The starting design is a helical minibinder of 91 residues, set against an archaeal ribosomal-protein-alanine N-acetyltransferase.

Target sequence: MKSNRITIRSVHESEIMEMLSMLAEEGIYHNEELYVLLYESYPDLMIVAEREGSLLGFVVGALSTEDSGRILVLFVRRDYRGMGIGKRLLREVIRRMVTIYGVKEITLEVHEKNETAIKLYEEFGFRKVKKLHGYYNGEDGWLMVKKIMP

Starting binder sequence: IEELFDKLEADKEEWVRLFANLTGSSESLREQKKARRAAVTALIHVAEMIHEELGPKIGKDPMEFLGLARDIAFGSPDGVEKLREVYRALA

Folding the sequences together gives this model.
Amino acid sequence: MKSNRITIRSVHESEIMEMLSMLAEEGIYHNEELYVLLYESYPDLMIVAEREGSLLGFVVGALSTEDSGRILVLFVRRDYRGMGIGKRLLREVIRRMVTIYGVKEITLEVHEKNETAIKLYEEFGFRKVKKLHGYYNGEDGWLMVKKIMP
Amino acid sequence: IEELFDKLEADKEEWVRLFANLTGSSESLREQKKARRAAVTALIHVAEMIHEELGPKIGKDPMEFLGLARDIAFGSPDGVEKLREVYRALA
């Protein structure tokens, strides 16, 4: 019997290298020591989507102040996009930032041409607040902010 | 740009102290976790400051800017001067 159930859960430290390998498959190279620091600081904000032990995507968050969360990475494997996985990861990291850390706002940055991601963030109440010129190898991005109301 | 470097210099003693606690602390696990979180907050702040001034020139994603901030904060007490040299080379 094979489970097709996708589980959203905190990452295990041993899975950090798999996360980096997933990014490397798409030509994205992030620093391992930085990921370990983020894991050691906010392990509950490093969240994976997995099925039968294989990672399908992940989200990485941190606090930029006591009152402000920041979503640093939201990534879903190419073959698993369009299945709502990114939405589930985003929902869970926001929930934890609010319920565990009591943040009053959450910020993120996104490429201006990533219309799918921007629409997703807007569904969650993020608003574009600042154009980020040249952020993505000469192309622009947006700083987006979600305010958390009491 | 000079305002960025002035602010980094003014704060660098605190940055160095925060990051030194990550590598040599014999404190409790709770204190170590608190120090790590403070270091992450500082890294994000430094990355935002660098990004505001250098973002159009460097063109890197947020995690790469966070990495640059880490290299400055962990690399040596003269990390601000090294950043200044990088800026001059890009200009």
């Amino acid at each position: 019997m094979k489970s097709n159930r996708i589980t959203i859960r905190s990452v295990h430290e041993s899975e950090i290298m798999e996360m980096l390998s997933m990014l490397a498959e798409e030509g994205i190279y992030h620093n391992e020591e930085l990921y370990v620091l983020l894991y050691e600081s906010y392990p509950d904000l490093m969240i994976v989507a997995e099925r039968e032990g294989s990672l399908l995507g992940f989200v990485v968050g941190a606090l930029s102040t006591e009152d402000s969360g920041r979503i640093l990475v939201l990534f879903v494997r190419r073959d698993y996009r369009g299945m709502g996985i990114g939405k589930r990861l985003l929902r869970e990291v926001i929930r934890r930032m609010v319920t565990i850390y009591g943040v009053k706002e959450i910020t993120l940055e996104v490429h201006e041409k990533n219309e799918t991601a921007i629409k997703l963030y807007e569904e969650f109440g993020f608003r574009k607040v600042k154009k980020l010129h040249g952020y993505y190898n000469g192309e622009d991005g947006w700083l987006m902010v979600k305010k958390i109301m009491p | 740009i000079e305002e960025l470097f002035d602010k980094l210099e003014a704060d660098k003693e605190e940055w160095v102290r925060l990051f030194a606690n990550l590598t040599g602390s014999s404190e409790s696990l709770r204190e170590q976790k608190k120090a790590r979180r403070a270091a992450v907050t500082a890294l994000i702040h430094v990355a935002e400051m660098i990004h505001e001034e250098l973002g159009p020139k460097i063109g890197k994603d947020p995690m790469e800017f966070l990495g640059l901030a880490r290299d400055i904060a962990f690399g040596s007490p003269d990390g601000v001067e090294k950043l200044r040299e990088v800026y001059r080379a890009l200009a």

The binder's helix 2 runs along target L37 to Y42 and S64, forming salt bridges with target E40, R70 and K130. The following loop meets target Y135 and N137. On helix 3, binder M63 and L66 rest on a hydrophobic patch around target L34 and L72. All structures and outcomes here are computed, and none has been tested experimentally.

## Variant 1

The binder changes D to K at position 61, P to I at 62 and L to H at 66. D61 hydrogen-bonds to target H30, P62 touches target E109, and L66 covers target L34 and L72.

The variant looks like a large step backward in predicted binding, and no reliable pose emerges. Polar histidine may suit the leucine patch poorly, though any of the substitutions could contribute.

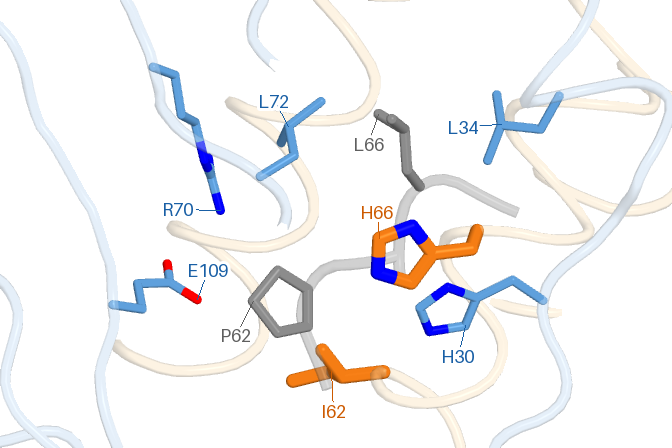
Binder L66H and P62I, overlaid on the earlier pose, near target L34, L72 and E109, with old side chains gray, new ones orange and target residues blue. Dashes in these pictures mark polar contacts in a single prediction; the description keeps to bonds found in a majority of the models.

## Variant 2

The substitutions are H to N at position 51 and I to D at 72. Binder H51 lies against target Y135, while binder I72 has no lasting target contact.

Against the running best, predicted binding is far inferior. The model cannot place the binder with confidence. Asparagine may be too short to cover the tyrosine, or aspartate may disturb the binder's own packing.

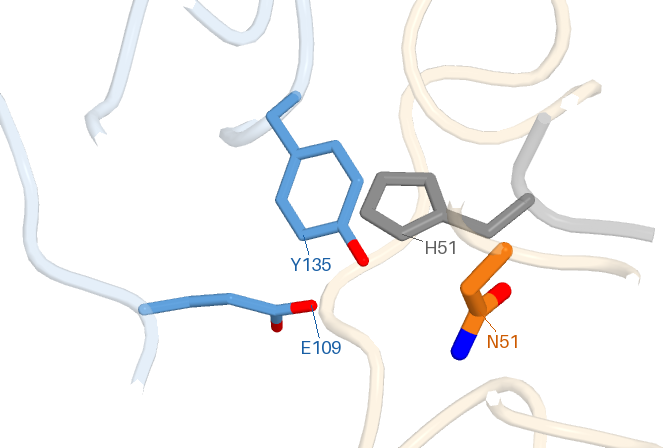
Binder H51N beside target E109 and Y135.

## Variant 3

Here I goes to G at position 44 and K to S at 60. Binder I44 touches target S64, and K60 shares a backbone hydrogen bond with target Y135.

The pair appears to have no real effect on predicted binding. G44 loses its contact and binder E48 its salt bridge, but S60 meets target N137, and binder D61 and P62 reach target Y136. Gains and losses may cancel.

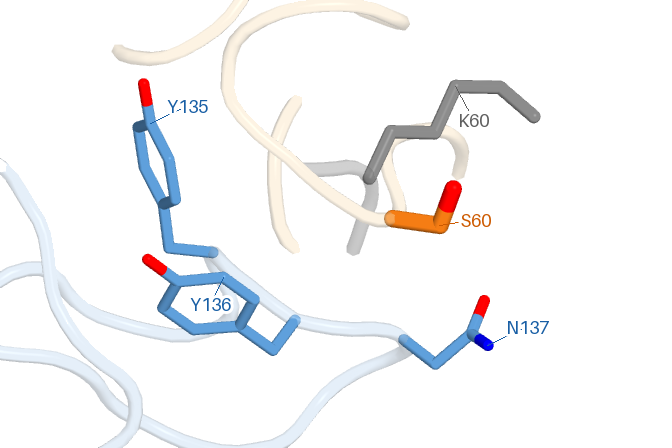
Binder K60S near target Y135, Y136 and N137.

## Variant 4

T becomes M at position 41, and L becomes N at 66. Binder T41 grazes target Y42, L63 and S64, while L66 sits on the leucine patch.

The computed outcome is strongly negative for binding, with no dependable pose. A second polar replacement for L66 suggests that the patch prefers a hydrocarbon partner, but bulky M41 could also be responsible.

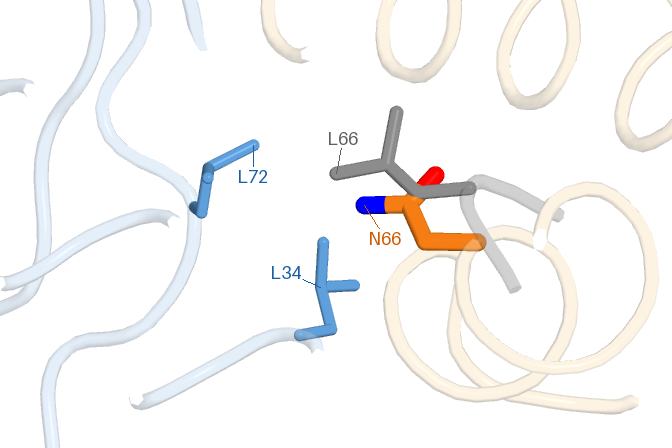
Binder L66N beside target L34 and L72.

## Variant 5

This variant changes E to N at position 9 and G to P at 55. Binder E9 makes no consistent target contact, and G55 only brushes target H133 and G134.

In the prediction, it looks like a wash. Neither new residue engages the target, so probably little is at stake. The starting design remains the running best.

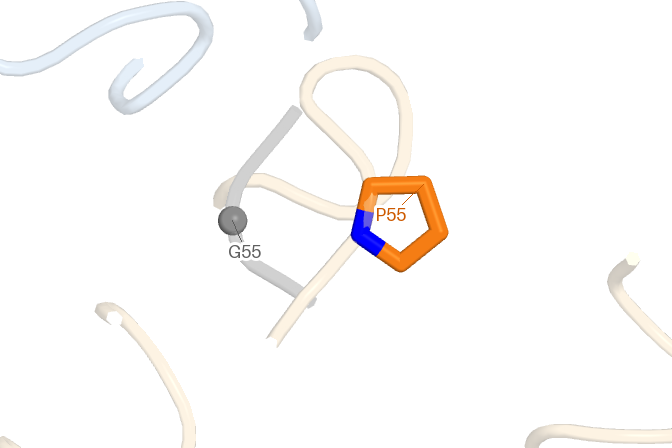
Binder G55P, with the old binder overlaid on the new pose and no target residue near enough to draw.

## Variant 6

The substitutions are I to V at position 44 and H to Q at 45. Binder I44 rests on target S64, while H45 has no regular partner.

Predicted binding proves far superior, and both substitutions enter the running best. V44 keeps the S64 contact, and Q45 lightly touches target S64 and T65. Binder T41 gains a hydrogen bond to target Y42 and binder W15 reaches target L37, although hydrogen bonds to target S41 and Y101 disappear. Slightly smaller side chains may let helix 2 settle better, but neither can be credited alone.

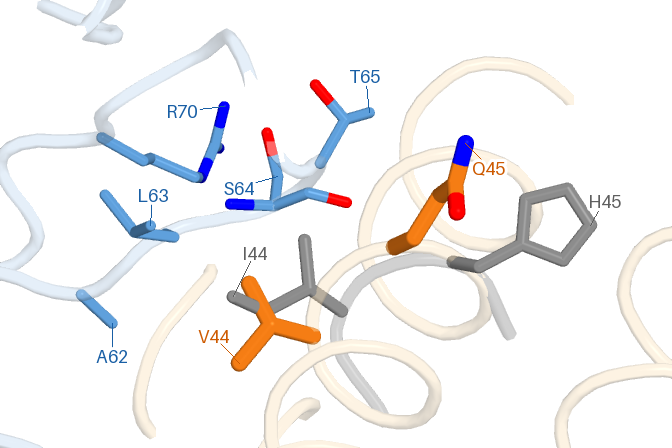
Binder I44V and H45Q beside target A62 to T65 and R70.

## Variant 7

H changes to Q at position 51, and P to E at 56. Binder H51 packs against and hydrogen-bonds to target Y135, and P56 touches target H133.

The pair appears to impair predicted binding severely. Both new residues keep their packing partners, and Q51 adds hydrogen bonds to target R70 and E109. Binder W15 and R36 stop touching target L37, and binder P62 leaves target Y136. These shifts do not clearly explain so large a drop.

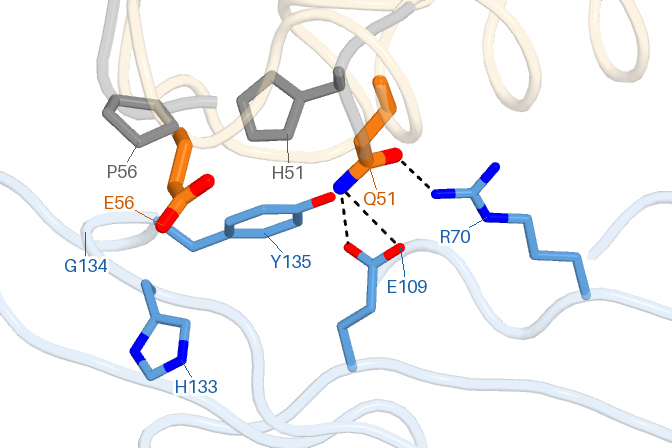
Binder H51Q and P56E near target R70, E109 and H133 to Y135.

## Variant 8

The binder takes P to E at position 56, D to P at 61 and R to K at 70. Its P56 touches target H133, D61 skims target H30, and its R70 lies across target E33, L34 and L37.

The computed outcome is positive for binding, and all three substitutions carry forward. E56 gains a backbone hydrogen bond with target H133, plausibly because it has the amide hydrogen that proline lacks. P61 packs against target Y136, and K70 retains the old contacts while forming a salt bridge with target E33. Any of these could help.

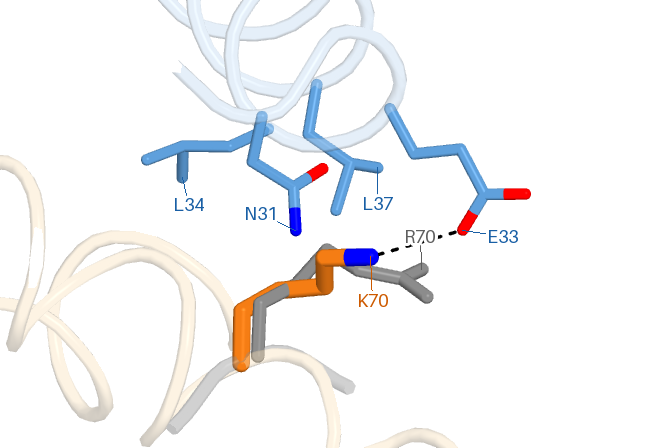
Binder R70K beside target N31, E33, L34 and L37.

## Variant 9

The substitutions are E to R at position 56, M to V at 63 and E to D at 64. Binder E56 holds target H133, and E64 grazes target Y29 and H30. M63 nestles among target H30, L34, Y35, L72 and V73.

This looks like a major step backward in predicted binding, and the pose becomes uncertain. Short, branched valine probably cannot fill methionine's pocket, although its effect is not isolated.

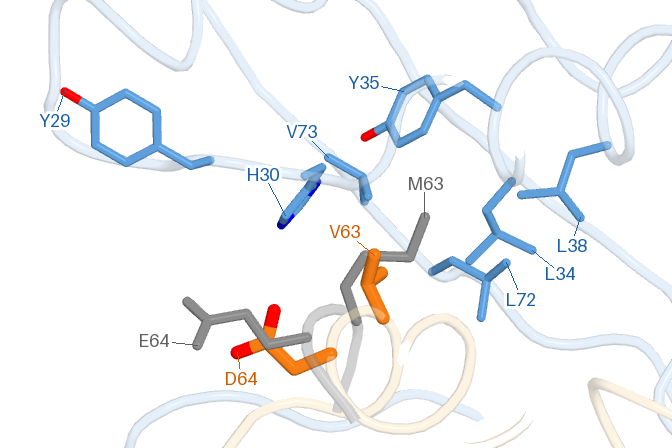
Binder M63V and E64D near target Y29, H30, L34, Y35, L38, L72 and V73.

## Variant 10

F becomes K at position 19, and H becomes Q at 51. Binder F19 has no stable target contact, while H51 packs on target Y135 and makes a backbone hydrogen bond to it.

Predicted binding is indistinguishable from the running best, which stands. K19 stays clear of the target, and Q51 preserves both interactions. In this background, glutamine seems an adequate stand-in.

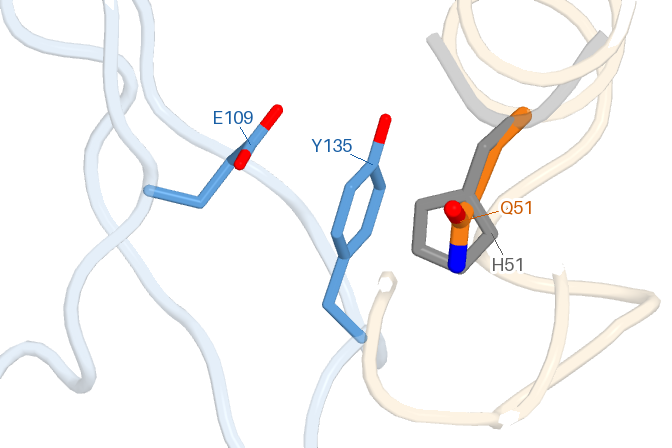
Binder H51Q next to target E109 and Y135.

## Variant 11

A to K at position 10 accompanies H to Q at 51. Binder A10 does not engage the target, and H51 lies on target Y135.

The substitutions appear to leave predicted binding unchanged. K10 finds no partner and Q51 again keeps the tyrosine contacts, so the interface is probably little disturbed.

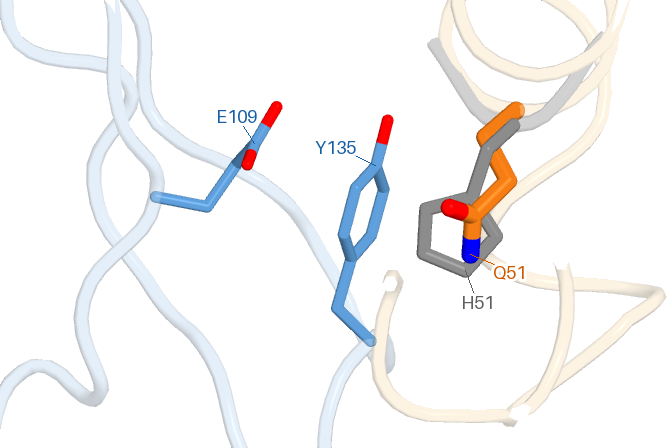
Binder H51Q with target E109 and Y135.

## Variant 12

Here T goes to K at position 41 and E to D at 52. Binder T41 hydrogen-bonds to target Y42 and packs along target L63 to T65. Binder E52 forms a salt bridge with target K130 and a backbone hydrogen bond to target Y135.

The computed outcome is sharply negative for binding. K41 trades threonine's contacts for a salt bridge with target E66, D52 loses both partners, and binder V44 leaves target S64. Long lysine may unseat helix 2, which a new charge pair apparently cannot offset.

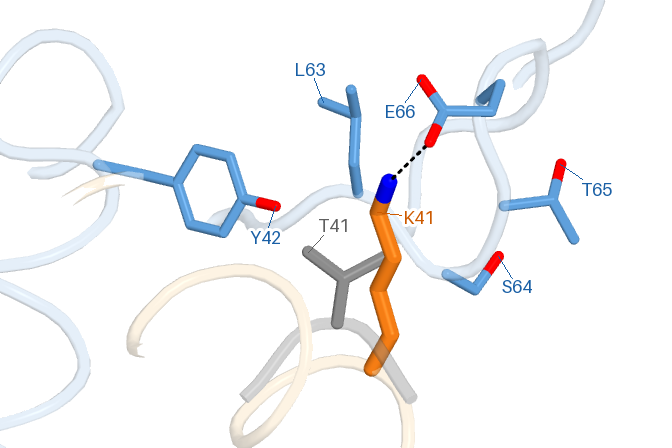
Binder T41K near target Y42 and L63 to E66.

## Variant 13

The changes are V to L at position 44, E to K at 52 and K to E at 70. Binder V44 touches target S64, E52 pairs with target K130, and K70 pairs with target E33.

The variant looks like a substantial step backward in predicted binding. L44 and K52 make no lasting contacts, and E70 sits near the like-charged target E33. Reversing two complementary charges is a plausible cause, and leucine's bulk may add to it.

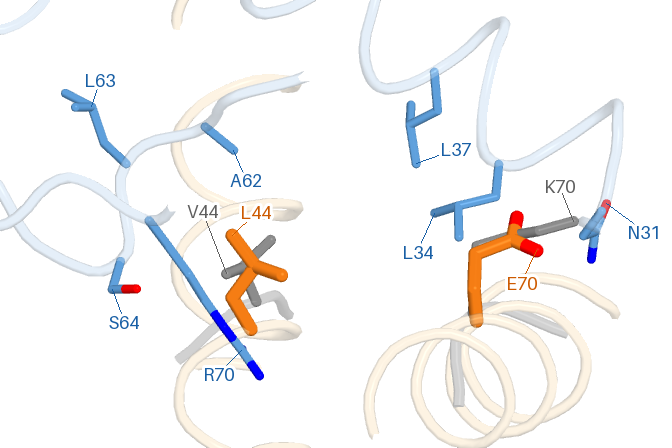
Binder K70E and V44L near target N31, L34, L37, A62 to S64 and R70.

## Variant 14

T changes to I at position 41, and E to R at 56. Binder T41 hydrogen-bonds to target Y42, and E56 to the backbone of target H133.

Against the running best, predicted binding is markedly inferior. R56 keeps the H133 interactions, whereas I41 still touches target L63 and T65 but loses S64 and the bonds to Y42. The missing threonine hydroxyl is the likelier cause, though arginine's charge may matter too.

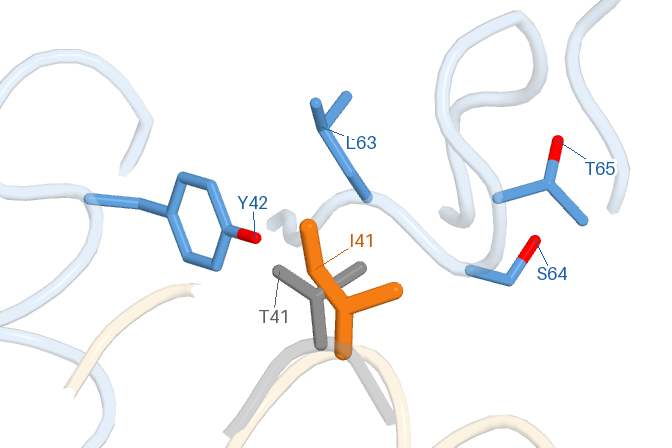
Binder T41I beside target Y42 and L63 to T65.

## Variant 15

H to Q at position 51 comes with L to E at 68. Binder H51 rests on target Y135, and L68 has no consistent target contact.

The pair appears to make little difference to predicted binding. Q51 keeps its contacts, E68 makes none, and binder K60 gains a backbone hydrogen bond with target Y135. That extra bond seems to add little.

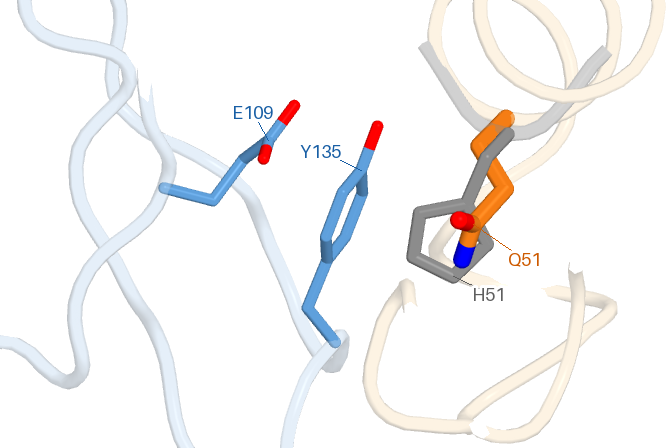
Binder H51Q alongside target E109 and Y135.

## Variant 16

R becomes K at position 37, and E becomes Y at 52. Binder R37 lies against target S41 and Y42, while E52 engages target K130 and Y135.

The computed outcome is flat for binding, so neither substitution is kept. K37 preserves arginine's contacts. Y52 gives up the salt bridge but keeps the backbone hydrogen bond and packs against target L132 and L143. Hydrophobic contact may compensate for the lost charge pair.

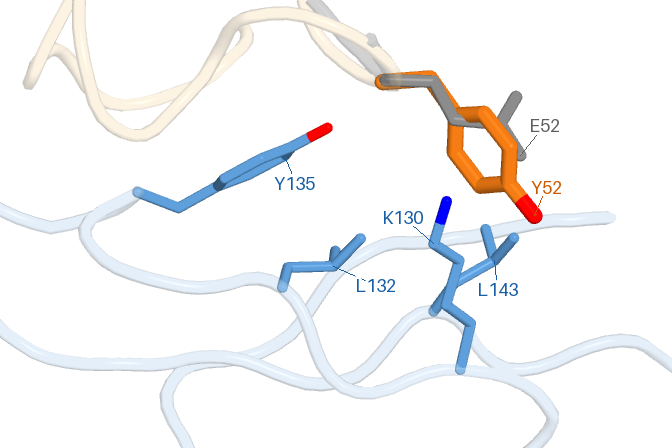
Binder E52Y near target K130, L132, Y135 and L143.

## What this target wants

The best design is variant 8, which carries V44, Q45, E56, P61 and K70. Its interface is modelled with confidence, and its predicted binding is far better than that of the starting design.

Best binder sequence: IEELFDKLEADKEEWVRLFANLTGSSESLREQKKARRAAVTALVQVAEMIHEELGEKIGKPPMEFLGLAKDIAFGSPDGVEKLREVYRALA

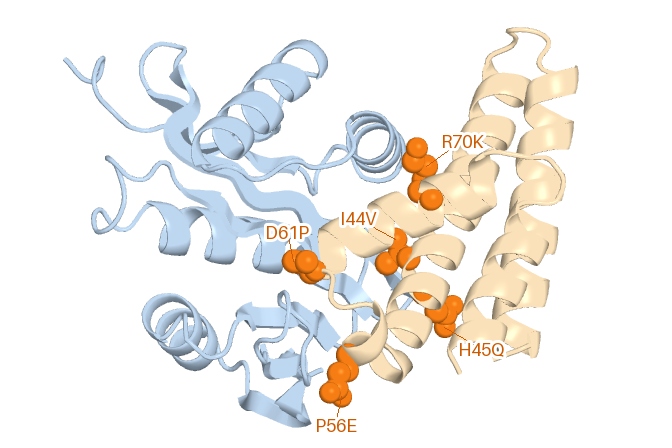
The whole final complex, with the target pale blue, the binder pale orange and side chains that differ from the start as orange spheres.

Because substitutions come in groups, preferences at single positions remain inferences. On binder helix 3, the predictions favor long, hydrophobic M63 and nonpolar L66 over target L34 and L72, with a positive residue at binder position 70 facing target E33.

On binder helix 2, they favor small, hydrogen-bonding T41 beside target Y42, and V44 with Q45 against target S64. Binder position 51 takes histidine or, in the best design's background, glutamine against target Y135. Position 52 accepts glutamate for target K130 or tyrosine for the nearby leucines. Binder E56 and P61 hold the target loop at H133 and Y136.

The predictions argue against polar residues at binder position 66, a short side chain at 63, larger ones at 41, aspartate at 52, and positive charge at 52 combined with negative charge at 70.